Side-chain choices in a minibinder against a Rothia glycoside hydrolase

The target is a putative glycoside hydrolase from Rothia, possibly a single domain of it. The binder is a 73-residue miniprotein. All structures and binding effects here are inferred by computation, and none has been observed experimentally.

Target sequence: TDENFLYGLAGFWVFGGGAFTGISATHHDAYDEIPHAPELSYDLGDPVGGIIAQKTAQTRAFTRGWAALNTGSKDVTVTVPSHLVDAANRPVPSSFTLRAHQGVVYRRKT

Starting binder: QKLKYSIRAIIPVEGPKEEVEKRNKLIYEFLENLKKDFEKKGNGELEIRVEEEKLKDGNKLLVIFDFREPYLQ

Here is the predicted structure of the unmutated complex.
Amino acid sequence: TDENFLYGLAGFWVFGGGAFTGISATHHDAYDEIPHAPELSYDLGDPVGGIIAQKTAQTRAFTRGWAALNTGSKDVTVTVPSHLVDAANRPVPSSFTLRAHQGVVYRRKT
Amino acid sequence: QKLKYSIRAIIPVEGPKEEVEKRNKLIYEFLENLKKDFEKKGNGELEIRVEEEKLKDGNKLLVIFDFREPYLQ
């Protein structure tokens, strides 16, 4: 579940570029039903540039982060900017395998 | 099926016609992947609605994802 949610979130940052009229969670029965994803609270800031394709991976850099998603059916190795951390505050390596239909949202270390 | 939550995003799609067409194809590919993967894993039902608004300088895509509780098992 978190994996699918992250794919969508990454897609929104990459394709939408942070345009806000809202990523909003609307729930009917329970506040606790929202997927637990620390990335949901991230503000990556403004796009630094456009979308950069690395094979089937679509990537985008922001003033405070970076996002990517793989729209293809095969895993691809992506190159990642420096000074990023994942949701567990671990440094992101300069390259890693982005699986088919995987999305990631990383923030700059603060 | 109960509505669990909705995510709403605006995706501006602007630029030369050929670049817009490429971007749209990628966006719809992304949306199809998301829907298929979400529903295949039994996470419930994902309803995707896309509203296109044509403007002087390009299009906006309003994409709404309604995540619904899975059928009780």

The target's site includes a helical face bearing N4, Y7, G8, G11, F12 and F15, a stretch running from A19 to T26, and outlying residues such as E33 and H101. The binder meets it mainly with its first strand and first helix. Each candidate is compared with the parent sequence, meaning the best design so far.

Binder A9, on the first strand, touches target F12, and E29, on the helix, touches target T71. Should A9V with E29F go into an affinity-maturation round? No; predicted binding falls sharply. The candidate has no reliable placement on the target, and neither swap can be blamed individually.

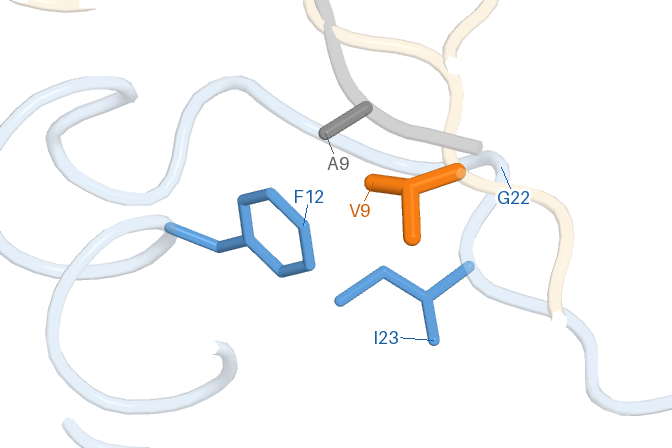
A9V near target F12, G22 and I23, with the old side chain gray, the new one orange and target residues blue. Each close-up shows one of several predicted models, with close polar atoms joined by dashes; some don't hold up in repeat predictions, and the text doesn't count them.

Binder A9 meets target F12, while L26, on the helix, rests against target F15 and Q58. Would you expect A9K with L26K to loosen the hold? Yes, the modelled hold is far looser, with no dependable pose. Placing charges beside aromatic rings that had nonpolar partners may be costly, though either swap could be responsible.

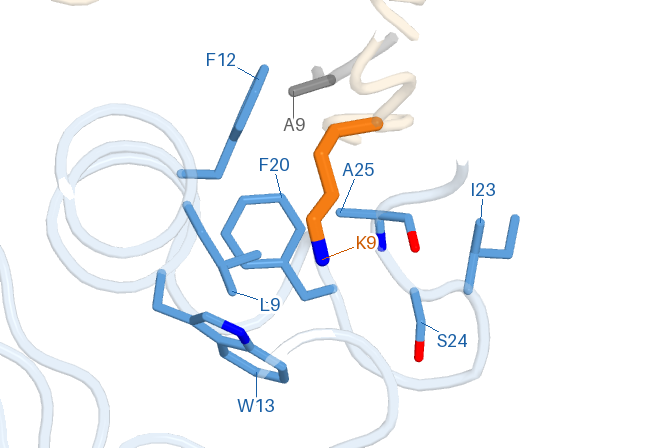
A9K with target residues including F12, W13, F20 and I23.

Binder I27, on the helix, lies against target F15. Before I27V goes on the order sheet, does it hurt binding? No, it is predicted to be essentially neutral. Valine still reaches F15, so the lost carbon seems dispensable.

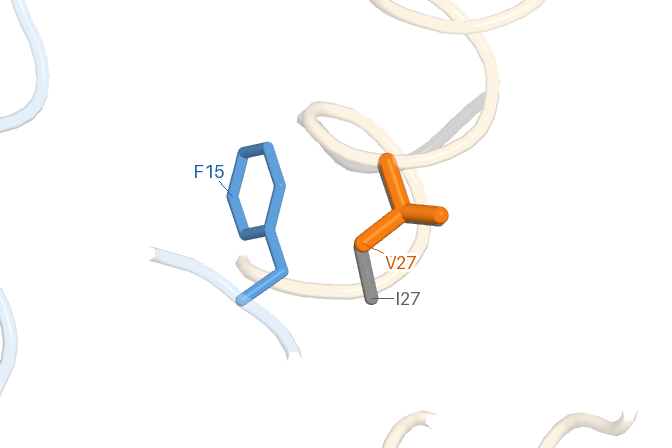
I27V beside target F15.

On the binder's helix, D37 hydrogen-bonds to target H101, and F38 grazes target N4. Does D37L with F38Q improve binding? No, predicted binding is worse. L37 touches target Y7 and makes a backbone hydrogen bond with N4, while Q38 still only grazes N4. Leucine's side chain cannot replace the bond to H101, a plausible cost, but F38Q and small contact shifts elsewhere may also matter.

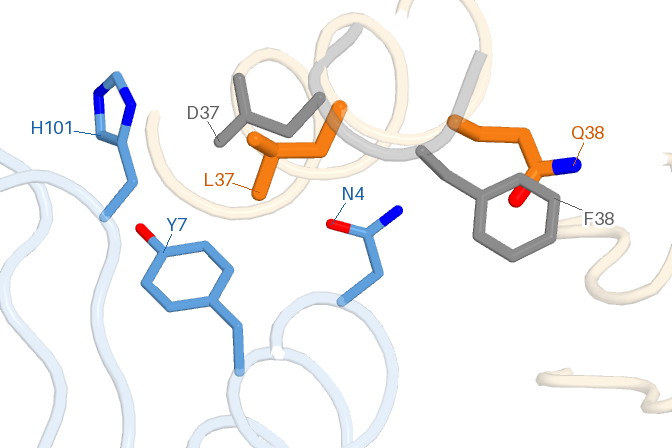
D37L and F38Q with target N4, Y7 and H101.

Binder E69, on the third strand, has no consistent target contact. Does E69Q belong in a maturation round? It is optional; computed binding is about the same. Q69 brushes target E33, and binder R8 and I10 gain backbone hydrogen bonds to target T21 and A19, without evident benefit. The parent sequence stays.

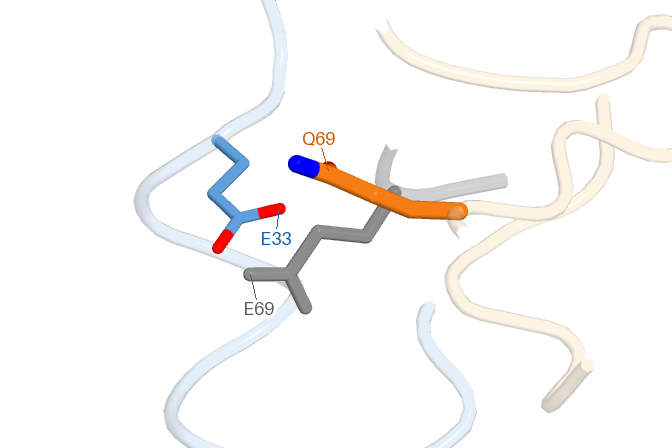
E69Q near target E33.

Binder A9 offers target F12 just a methyl group. Would A9F loosen the hold? No, the predicted hold is about unchanged, and the swap is not kept. F9 reaches target F12 and T21, but binder I11 and P12 lose target G16, and binder L34 loses target G8. These gains and losses may cancel.

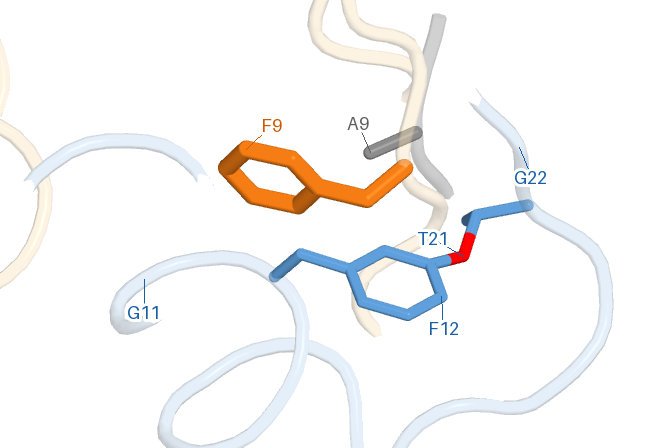
A9F with target G11, F12, T21 and G22.

Binder I27 contacts target F15. If I27F is ordered, does binding suffer? No, the prediction is essentially neutral. The new ring also meets F15, suggesting that this position accepts nonpolar side chains of quite different sizes.

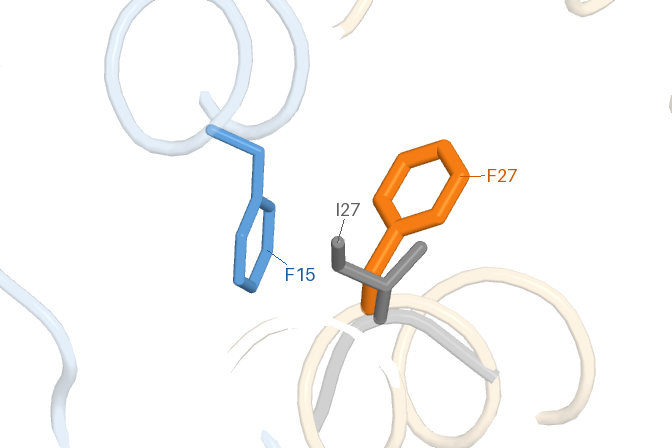
I27F beside target F15.

Binder E29 touches target T71, and L34, further along the helix, covers target Y7 and G8. Does E29L with L34H improve binding? No, it makes predicted binding much worse, and no trustworthy pose emerges. A polar histidine may suit the surface at G8 poorly, but this is also another pair that removes E29, so the cause is unresolved.

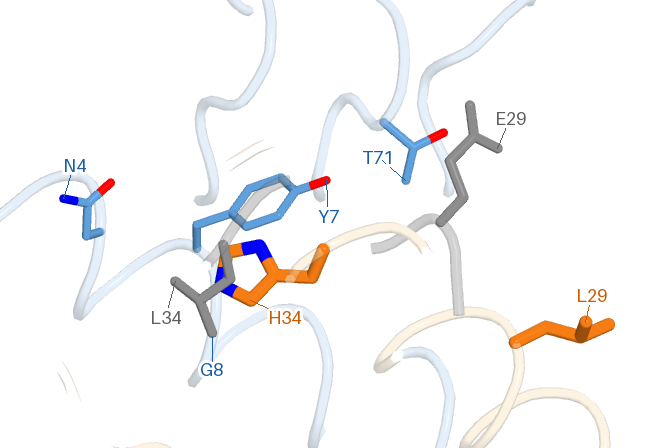
L34H and E29L with target N4, Y7, G8 and T71.

Binder Y5, on the first strand, leans on target I34, while binder L34 covers target Y7 and G8. Should Y5H with L34D go forward to maturation? No; the pair is predicted to undermine binding severely, leaving the binder's placement uncertain. Burying aspartate against a glycine would strip water from a charge without supplying a partner, although the smaller ring at binder position 5 could contribute too.

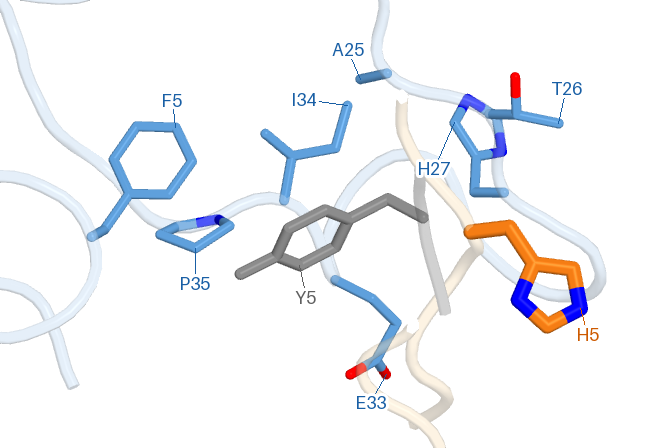
Y5H laid onto the parent's pose, with target residues including A25, E33, I34 and P35.

On the binder's helix, R23 touches target F15 and I51, and L26 touches target F15 and Q58. Would you expect R23M with L26P to loosen the hold? Yes, greatly, in the prediction, which finds no convincing pose. Proline lacks the backbone NH that a helix needs, making it a natural suspect, but the swaps are not separated.

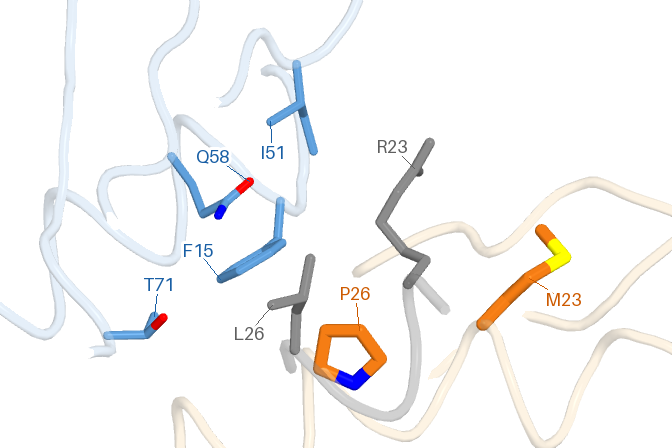
L26P and R23M laid onto the parent's pose, with target F15, I51, Q58 and T71.

Binder L34 sits over target Y7 and G8. Before L34F is ordered, does it hurt binding? No, it is predicted to help a great deal, and this candidate becomes the parent sequence. F34 lies against target N4 and G8. Glycine has no side chain, so a broad, flat ring can probably cover the exposed helix surface better than leucine does. Elsewhere, binder K41 gains a salt bridge to target D2, and binder I7 loses target F5.

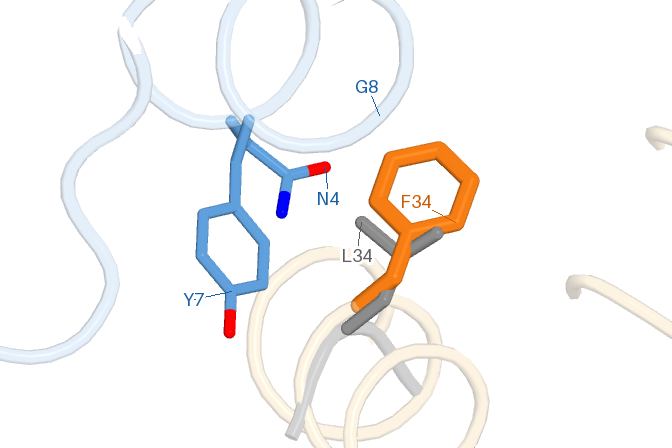
L34F with target N4, Y7 and G8.

In this parent, binder A9 touches target F12, and K41, on the helix, pairs with target D2. Does A9F with K41R improve binding? Yes, predicted binding improves, and both swaps join F34 in the parent sequence. F9 meets F12, R41 rests against target N4 instead of bridging to D2, and binder E29 leaves target T71. A9F was neutral in the earlier background, so the gain could come from arginine, from the ring in its new setting, or from both.

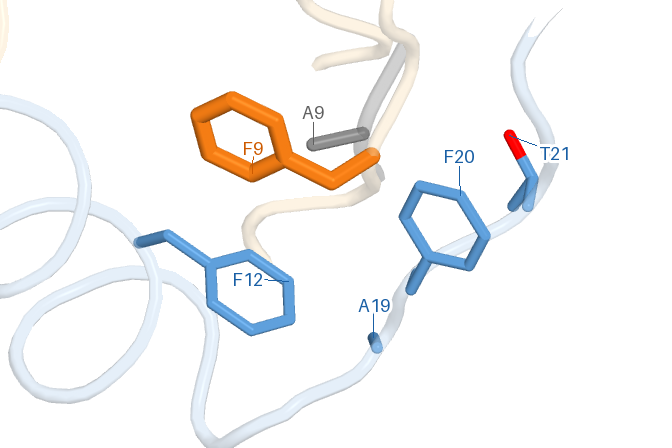
A9F with target F12, A19, F20 and T21.

Binder E69 now lies near the like charge of target E33. Should E69Q enter a maturation round on this parent? No; it lowers predicted binding. Q69 has no lasting target contact. Binder F38 gains target N4, but binder K4 loses a backbone hydrogen bond to target T26, and binder I7 loses target I23. A less favorable seating of the first strand may outweigh any relief from repulsion, and a previously neutral swap need not stay neutral.

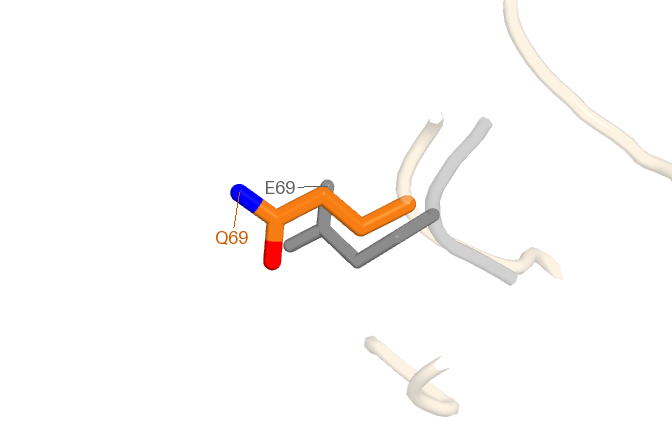
E69Q, with no target residue close enough to draw.

Binder V63, on the third strand, makes no regular contact with the target. Would V63T loosen the hold? Yes, the computed hold is far weaker, with no reliable pose. Interface contacts do not explain this. Threonine replaces a methyl with a hydroxyl, which might disturb the binder's own nonpolar packing.

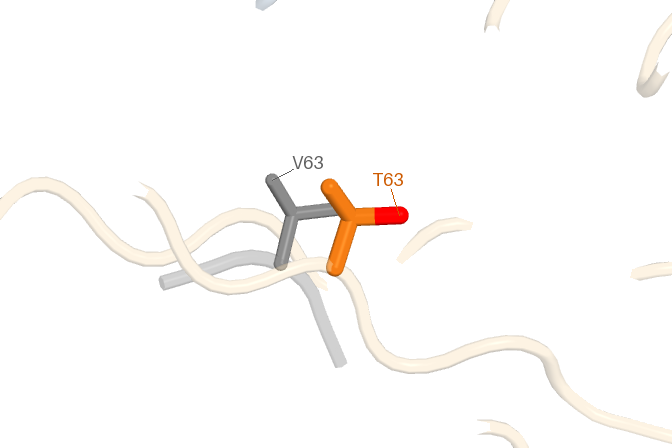
V63T laid onto the parent's pose, with no target residue close enough to draw.

Binder E69 is near target E33, and Q73, at the binder's tail, has no consistent target partner. Before E69Q with Q73N goes on order, does it hurt? Yes, predicted binding suffers. Q69 skims E33, N73 finds no partner, and binder F38 gains target N4. These contacts offer no explanation, but the result resembles that of E69Q alone on this parent.

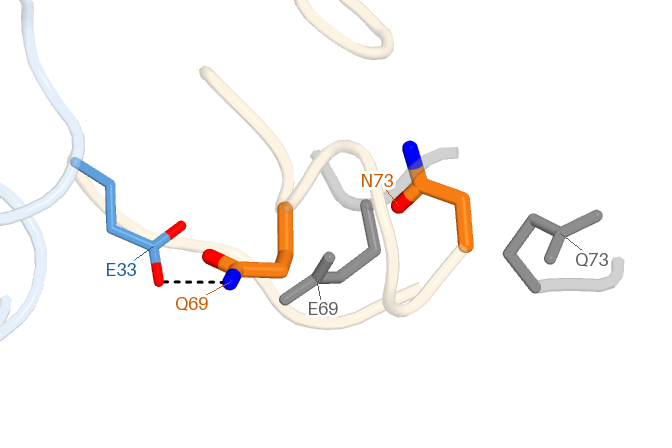
E69Q and Q73N, with target E33.

Binder P12, on the first strand, lightly touches target F15 and G16. Does P12R improve binding? No, predicted binding is much worse. The binder adopts a different pose, in which R12 only brushes target F20, T21 and G22. Proline's rigidity may help shape the strand, or a long, charged side chain may not fit the original arrangement.

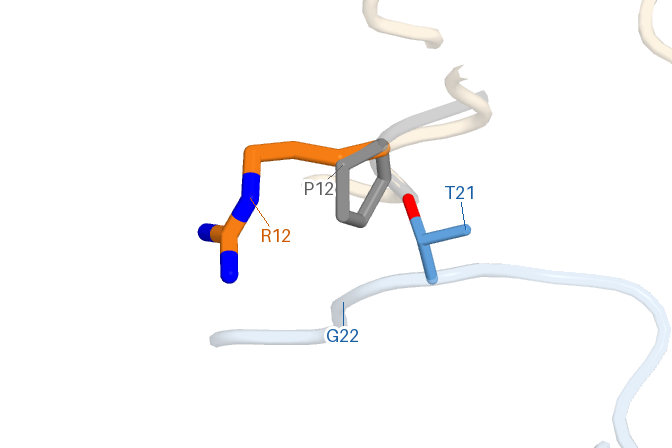
P12R with target T21 and G22, the parent binder laid onto the candidate's pose.

Binder R23 lies against target F15 and I51. Is R23K one for a maturation round? It is optional; predicted binding hardly moves, and the parent sequence stays. K23 keeps I51, loses F15 and approaches the like charge of target R60, while binder F38 gains target N4. Arginine's contact with F15 therefore seems dispensable.

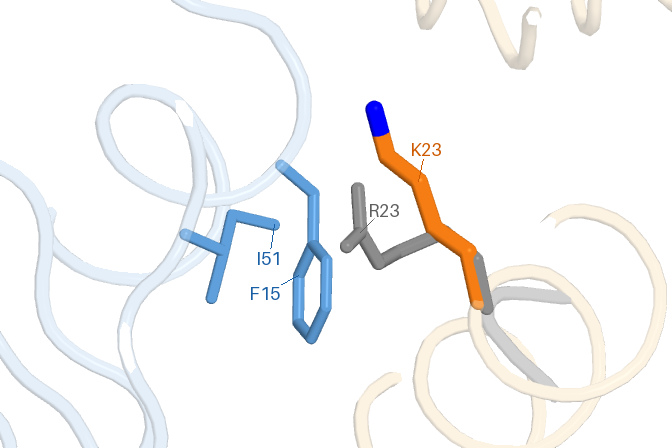
R23K with target F15 and I51.

Binder P12 grazes target F15 and G16, and E69 sits near target E33. Would you expect P12R with E69Q to loosen the hold? Yes, the modelled hold is far looser, and no credible pose remains. Each swap is unfavorable alone on this parent, and P12R probably suffices for a loss this large.

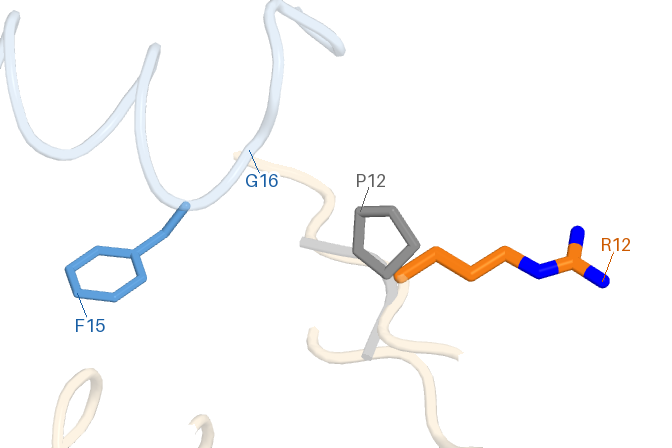
P12R laid onto the parent's pose, with target F15 and G16.

The best design carries A9F, L34F and K41R. It has a confidently modelled interface and is predicted to bind far better than the starting binder.

Final binder: QKLKYSIRFIIPVEGPKEEVEKRNKLIYEFLENFKKDFEKRGNGELEIRVEEEKLKDGNKLLVIFDFREPYLQ

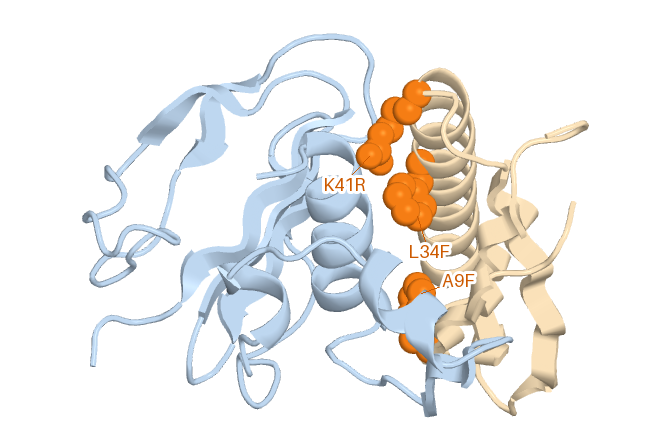
The final complex, with the target pale blue, the binder pale orange and the side chains that differ from the start as orange spheres.

The predictions favor a binder that pairs its first strand, through backbone hydrogen bonds, with the target's A19 to T26 stretch and covers the neighboring helix with nonpolar side chains. The clearest preference is phenylalanine at binder position 34, over target N4 and G8. Binder F9 meets target F12, and binder I11, L26, I27 and F30 surround target F15, with valine or phenylalanine also tolerated at 27.

Polar contacts border this patch: binder N33 hydrogen-bonds to target Y7 and H101, binder D37 to target H101, and binder K4 forms a salt bridge with target E33. Binder position 23 accepts arginine or lysine, and R41 is favored together with F9.

The predictions also favor keeping binder P12, V63 and E69, although they touch the target little or not at all. They discourage charged or polar residues at binder positions 9, 26 and 34, proline within the helix, and nonpolar replacements for E29 or D37, though those warnings all rest on paired swaps.